The target is Group-specific protein.

Target sequence: MNNGLKFKIFELHCLVQKTYSDIKIACDIAIYQENTSKYLISLGFLNKSYMTYIEAKRFYRENEELVSVEFDNFFDMYDKLENELKQVISTEDKNPSLLHSRLDQFQQKVENINDLIKVLQNAR

Starting nanobody (VHH), numbered sequentially along the chain: QLQLVESGGGLVQAGGSMRLSCAASGSIINDMMGWHRQAPGKQRELVAAIISRIIDEDDSVKGRFTISRDNTKNTVYLQMNSLKVEDTAVYYCARLHRKDPDKVYWGQGTQVTVSS

In silico complex, binder last:
Amino acid sequence: MNNGLKFKIFELHCLVQKTYSDIKIACDIAIYQENTSKYLISLGFLNKSYMTYIEAKRFYRENEELVSVEFDNFFDMYDKLENELKQVISTEDKNPSLLHSRLDQFQQKVENINDLIKVLQNAR
Amino acid sequence: QLQLVESGGGLVQAGGSMRLSCAASGSIINDMMGWHRQAPGKQRELVAAIISRIIDEDDSVKGRFTISRDNTKNTVYLQMNSLKVEDTAVYYCARLHRKDPDKVYWGQGTQVTVSS
Repeated sequence: MNNGLKFKIFELHCLVQKTYSDIKIACDIAIYQENTSKYLISLGFLNKSYMTYIEAKRFYRENEELVSVEFDNFFDMYDKLENELKQVISTEDKNPSLLHSRLDQFQQKVENINDLIKVLQNAR
Repeated sequence: QLQLVESGGGLVQAGGSMRLSCAASGSIINDMMGWHRQAPGKQRELVAAIISRIIDEDDSVKGRFTISRDNTKNTVYLQMNSLKVEDTAVYYCARLHRKDPDKVYWGQGTQVTVSS
């Protein structure tokens, strides 16, 4: 992998991983915690994830050589997951089964990116 | 077993063009496909590779060579323009499976010879 592409792939991948980590925490809190404070705490992690997501999306738009189905699917699925989590928080949904399904779908998109990055690293 | 069959190599004058093809016996849509070359007495080196829409190419061929793929034909191409004598090598088609990226599958190679 040439040095320009290597730097850009690494940067975007780091942003993807951080975006995923924070929204996963937000979702886990909303799904598994039992006290009503969970919705406020979950919102805090969602907002942290969203700031990183915006940074990732801007970096992706600025770098056409990174355009791929795997990254497109990540951004599309994040929007669906974020919308569902906002619904769960705003309505204080105590049985958020759709949120769990959305999180599983999103995790698969992140895993597809991890596989892509590993193959790109092994090409040289 | 996936098989890779290269074609399109041969003799060409410097400044000329040539197109290499690599036909796979199975689906390549999820795989990284690429071209490597090995000149006499040198190590095999990556020329260009493609996965999804991402292209990794060696700086020595940038702007002169173009890798592309046709997933409906399970075929990857290398269009080589503005050929130089230093491009003379055996060109190998390569495949990396997304699920086993440590293992590279190679074609038999096709000779490209650029004369001055």

All structures here are computer models, and every effect on binding is predicted from them rather than measured.

## Round 1: Positions 53, 54, 56 and 99

The binder takes four mutations: Arg53 to Lys, Ile54 to Tyr, Asp56 to Thr and Lys99 to Gln. The variant is predicted to bind far worse than the start, which remains the running best. It has no reliable docked structure. Tyrosine may crowd the place of Ile54 among target Leu5, Leu66 and Leu120, and the salt bridges from Asp56 to target Arg124 and Lys99 to target Asp115 cannot survive, but these effects are not separable.

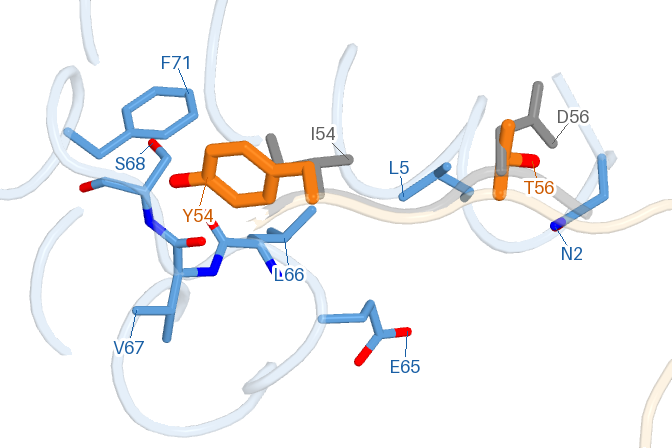
Ile54 to Tyr and Asp56 to Thr, overlaid on the earlier pose near target Asn2, Leu5 and Leu66, with old side chains gray, new ones orange and target residues blue. Dashes in these pictures mark polar contacts in a single prediction; the text goes by what most predictions agree on, which may be fewer bonds.

## Round 2: Positions 32, 57, 97 and 98

Met32 to Glu, Glu57 to Tyr, His97 to Thr and Arg98 to Leu together come out far behind in the prediction. The model cannot place this variant with confidence. Glu57 and His97 only graze the target, so likelier causes are a charge where Met32 meets target Val119, Leu120 and Ala123, or loss of the Arg98 salt bridge to target Glu70.

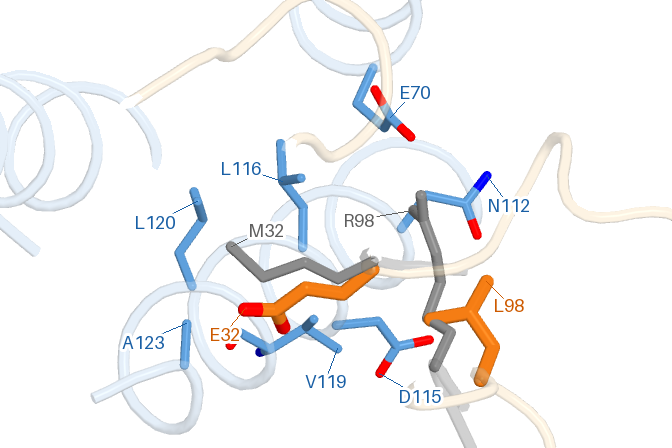
Arg98 to Leu and Met32 to Glu, overlaid on the earlier pose near target Glu70, Val119 and Leu120.

## Round 3: Position 52

With Ser52 to Tyr alone, the nanobody is predicted to bind worse. Serine hydrogen-bonds to target Glu70 and the backbone of target Val69. A bulky ring may disturb that arrangement, although its own placement is uncertain.

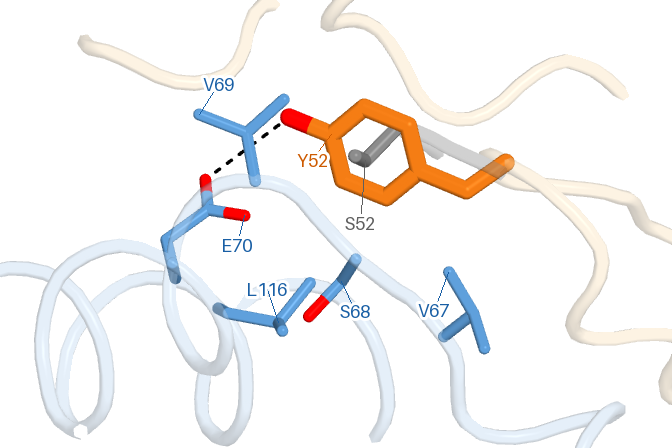
Ser52 to Tyr beside target Ser68, Val69 and Glu70.

## Round 4: Positions 32, 52, 96 and 104

Ser52 to Tyr returns alongside Met32 to Leu, Leu96 to Phe and Val104 to Ile. This combination comes out ahead in the prediction, and all four mutations enter the running best.

Tyr52 now lies against target Ser68, Val69 and Glu70, keeping a hydrogen bond to the glutamate. Leu32 retains target Val119 and Leu120, while Phe96 exchanges target Asn122 for the nonpolar Val119 and Ala123. Ile104 makes no lasting contact, and binder residues 51, 53 and 54 lose some packing. Given round 3, the value of tyrosine appears to depend on the accompanying mutations.

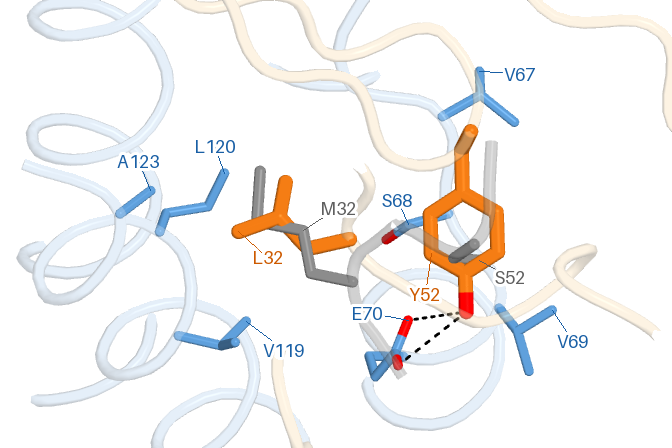
Ser52 to Tyr and Met32 to Leu with target Ser68, Glu70, Val119 and Leu120.

## Round 5: Position 52

The Tyr52 to Phe variant is predicted to bind far worse than the running best, and no dependable pose emerges. Phenylalanine keeps the ring but lacks the hydroxyl, which suggests that the hydrogen bond to target Glu70 matters.

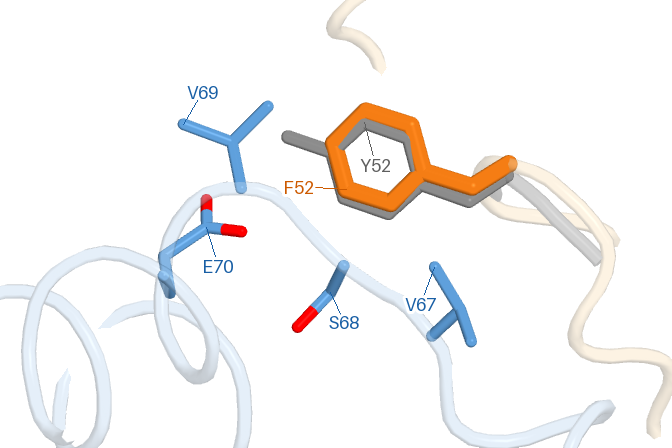
Tyr52 to Phe, overlaid on the earlier pose beside target Val69 and Glu70.

## Round 6: Position 99

Lys99 to Asn comes out far ahead in the prediction and is carried forward. Lysine forms a salt bridge with target Asp115, whereas asparagine has no steady partner. Elsewhere, binder Ile54 gains packing against target Leu66, and binder Asp56 gains a hydrogen bond to target Asn2 and contact with target Leu5. The local contacts do not explain the gain; the binder may settle differently as a whole.

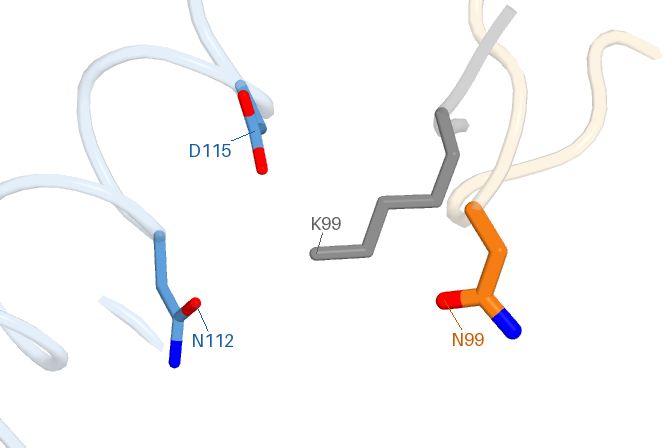
Lys99 to Asn near target Asn112 and Asp115.

## Round 7: Positions 32, 52, 96 and 101

Combining Leu32 to Phe, Tyr52 to Ser, Phe96 to Arg and Pro101 to Ala leaves the design far behind in the prediction, with no convincing bound structure. Serine gives up the ring packing of Tyr52, and arginine brings charge to a position facing target Val119 and Ala123. Either could contribute, as could the other two mutations.

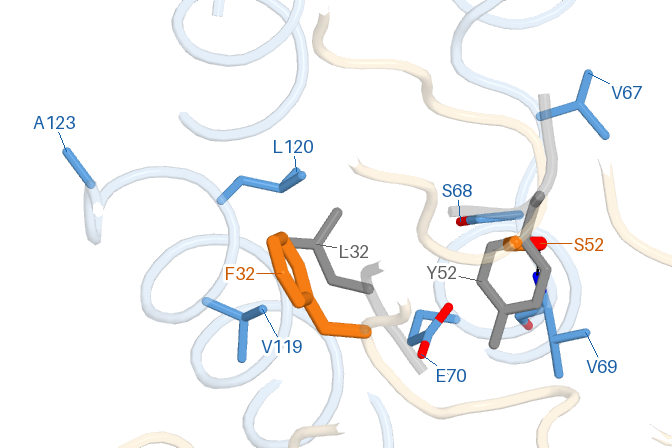
Tyr52 to Ser and Leu32 to Phe with target Glu70, Val119, Leu120 and Ala123.

## Round 8: Position 52

After Tyr52 to Pro, the nanobody is predicted to bind far worse and cannot be reliably placed. Proline offers neither an aromatic ring nor a hydrogen bond donor for target Glu70, and it may also distort the binder's CDR2 loop.

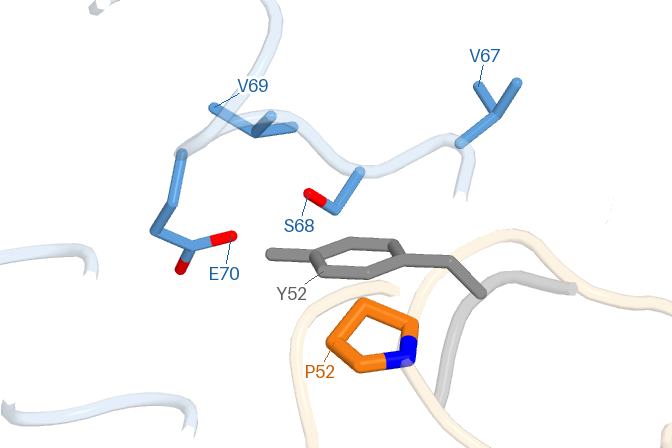
Tyr52 to Pro, overlaid on the earlier pose beside target Ser68, Val69 and Glu70.

## Round 9: Position 53

Arg53 to Gly falls far behind in the prediction. In the running best, arginine forms a salt bridge with target Glu64 and rests against target Glu65. Glycine removes the side chain serving this acidic patch and may loosen the loop, though the resulting pose is unresolved.

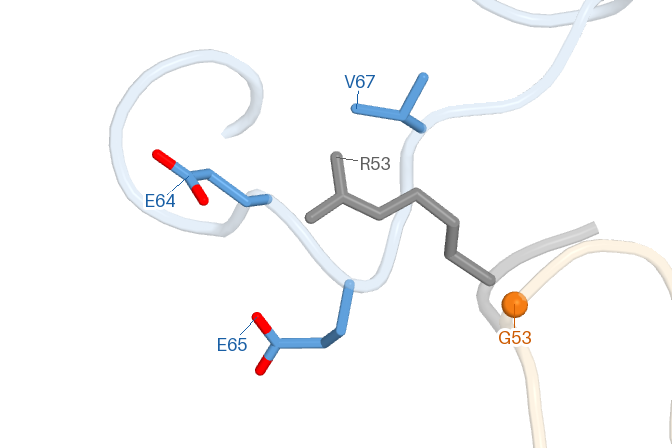
Arg53 to Gly near target Glu64, Glu65 and Val67.

## Round 10: Position 57

Changing Glu57 to Asn gives a variant predicted to bind far worse. The backbone of Glu57 hydrogen-bonds to target Asn2, while Asn57 only brushes target Asn2 and Arg124. Asparagine has the same backbone atoms, so the effect may be indirect, through loop geometry or the lost negative charge.

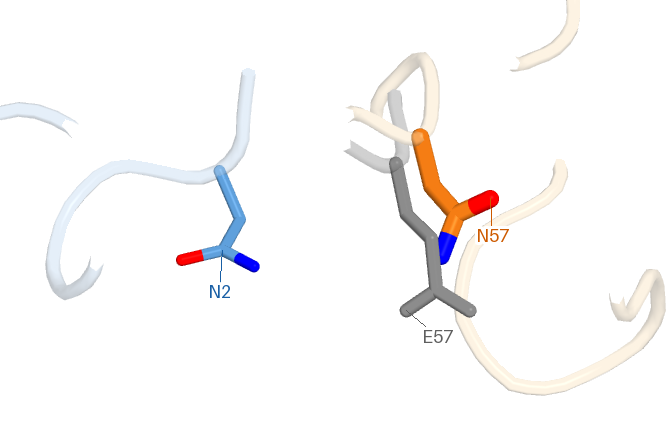
Glu57 to Asn beside target Asn2.

## Round 11: Position 52

Tyr52 to Phe is repeated, now with Asn99 in the binder. Again it comes out far behind in the prediction, without a trustworthy pose. The same result in two backgrounds strengthens the case for the hydroxyl's bond to target Glu70.

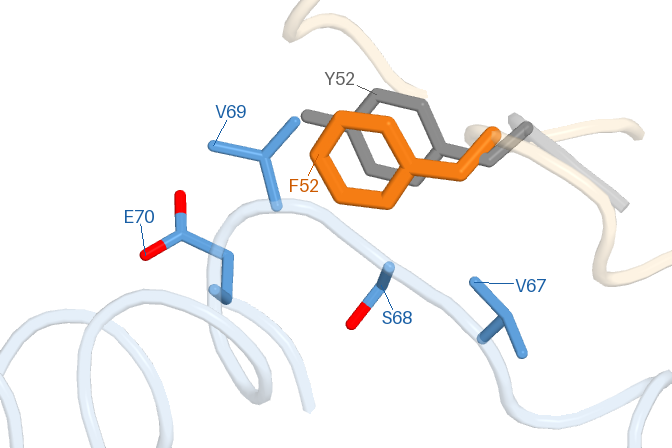
Tyr52 to Phe with target Ser68, Val69 and Glu70.

## Round 12: Position 101

Pro101 to Val finishes about level in the prediction, so the running best keeps proline. Packing moves from target Lys118 to target Asn122, apparently an even trade between compact nonpolar side chains.

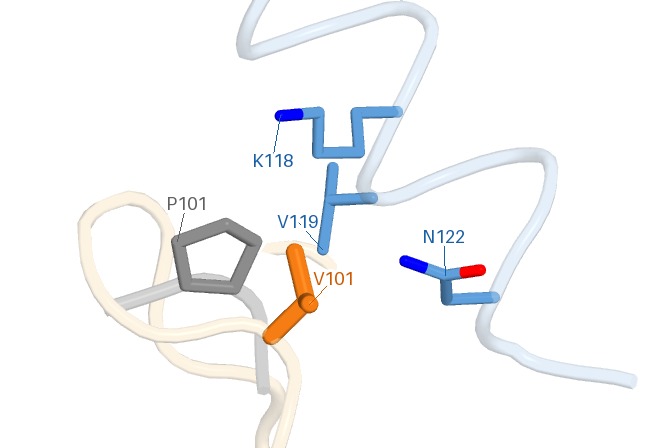
Pro101 to Val near target Lys118, Val119 and Asn122.

## Round 13: Position 98

With Arg98 to Ile, the nanobody is predicted to bind better and becomes the running best. A salt bridge to target Glu70 gives way to packing against target Asp115 and Val119. Binder Leu32 also reaches target Ala123, while target Asn122 gains contact with binder Phe96 and a hydrogen bond with the Pro101 backbone. Binder Glu57 loses its bond to target Asn2. A shorter, branched side chain plausibly lets CDR3 fit more closely against the target helix.

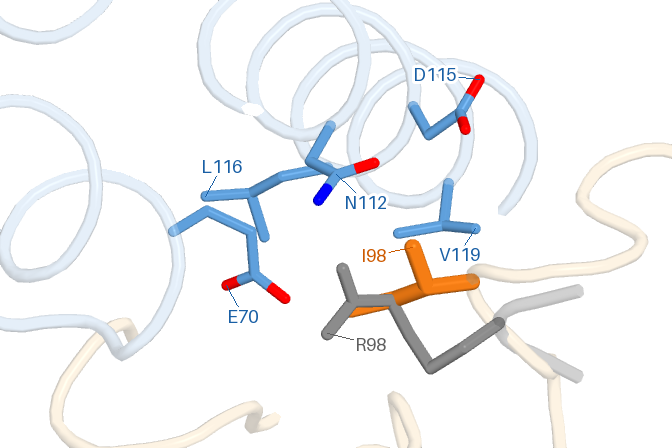
Arg98 to Ile among target Glu70, Asp115 and Val119.

## Round 14: Position 96

Phe96 to Leu leaves predicted binding about unchanged, and phenylalanine stays. Leucine keeps target Val119 and Asn122 but misses Ala123, while binder Ile98 shifts from target Val119 to Glu70 and Leu116. This repacking may offset the smaller side chain.

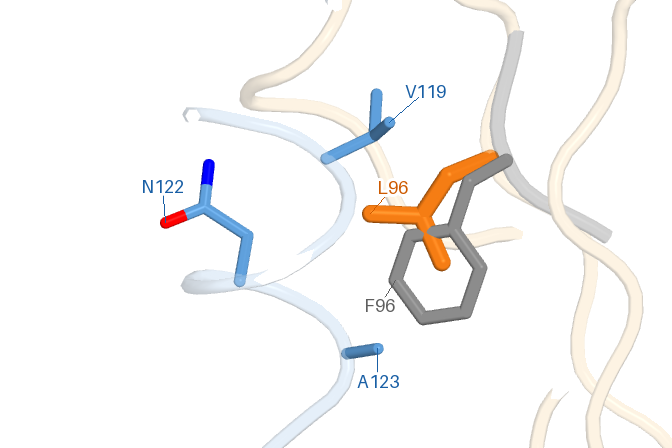
Phe96 to Leu beside target Val119, Asn122 and Ala123.

## Round 15: Position 102

The Asp102 to Pro variant is predicted to bind far worse. Aspartate forms a salt bridge with target Lys118 and a hydrogen bond with target Asn122. The proline side chain can make neither and restricts the backbone, which may be why no clear pose is found.

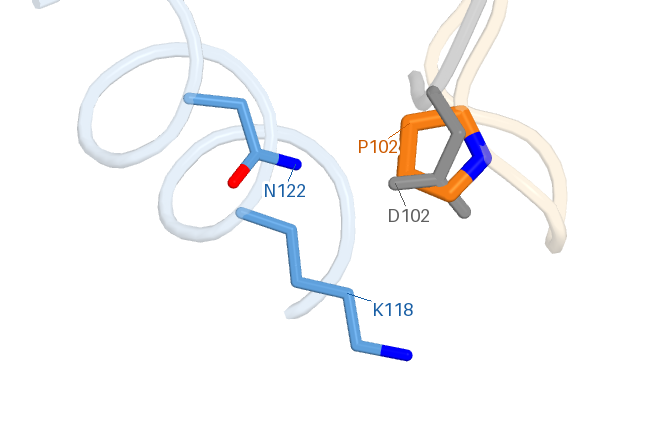
Asp102 to Pro near target Lys118 and Asn122.

## Round 16: Position 52

Tyr52 to Asn ends far behind in the prediction. Asparagine still hydrogen-bonds to target Glu70, but its packing shrinks to target Ser68. Binder Arg53 and Ile54 lose contacts with target Glu65, and binder Asp56 loses a hydrogen bond to target Asn2. A donor alone seems insufficient; the ring may help position the loop.

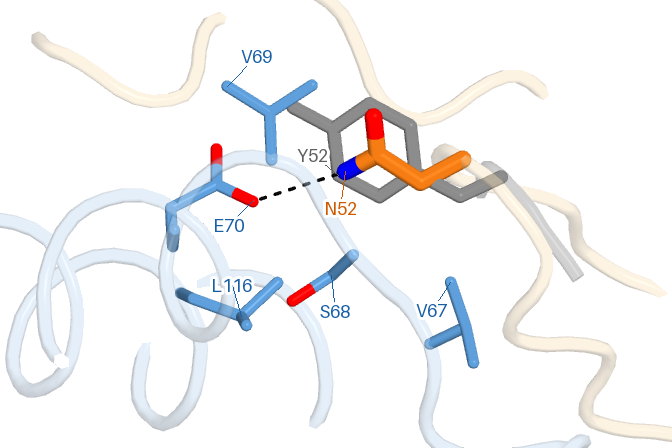
Tyr52 to Asn with target Ser68, Val69 and Glu70.

## Round 17: Positions 31, 96, 98 and 101

Asp31 to Asn, Phe96 to Gln, Ile98 to Lys and Pro101 to Ala yield a variant predicted to bind far worse. Lys98 restores a salt bridge to target Glu70, Ala101 broadens its packing, and position 31 still has no stable contact. However, Gln96 retains only target Val119, and binder Asp102 loses its bonds to target Lys118 and Asn122. These losses may dominate, but no single mutation can be blamed.

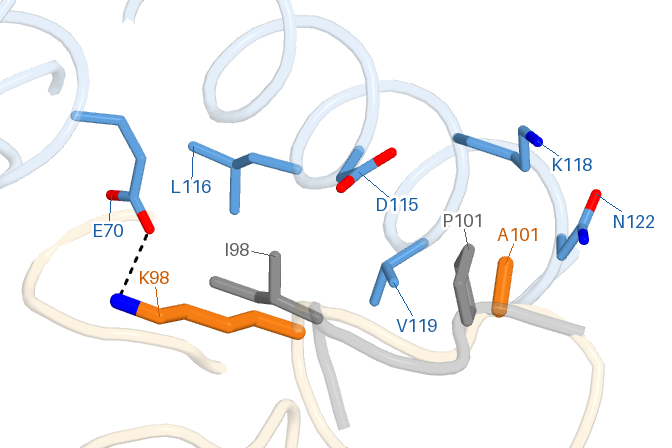
Pro101 to Ala and Ile98 to Lys with target Glu70, Lys118, Val119 and Asn122.

## What the predictions favor

The best design overall comes from round 13 and is predicted to bind far better than the start. It carries Met32 to Leu, Ser52 to Tyr, Leu96 to Phe, Arg98 to Ile, Lys99 to Asn and Val104 to Ile.

Final sequence: QLQLVESGGGLVQAGGSMRLSCAASGSIINDLMGWHRQAPGKQRELVAAIIYRIIDEDDSVKGRFTISRDNTKNTVYLQMNSLKVEDTAVYYCARFHINDPDKIYWGQGTQVTVSS

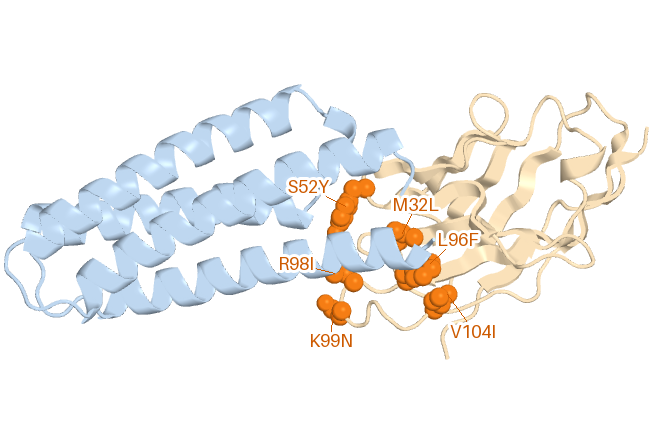
The final complex, with the target pale blue, the binder pale orange and side chains that differ from the start as orange spheres.

The predictions favor nonpolar side chains at binder positions 32, 96 and 98, covering the target helix around Val119. Phenylalanine and leucine serve about equally at 96, as do proline and valine at 101. Asparagine is preferred to lysine at 99, so a salt bridge is not automatically worth keeping. In this setting, position 52 favors tyrosine, apparently because it combines ring packing with a hydrogen bond to target Glu70.

Around this core, the models favor keeping binder Arg53 by target Glu65, binder Glu57 near target Asn2 and Arg124, and binder Asp102 opposite target Lys118. Binder Ile54 supplies nonpolar packing against target leucines and binder Asp56 pairs with target Arg124, though neither is tested alone. The changes to avoid, on these predictions, are removing the ring or hydroxyl at 52, placing proline at 52 or 102, and substituting glycine at 53 or asparagine at 57. Charged or polar residues at 32 and 96 also look unfavorable, although that evidence comes only from combined mutations.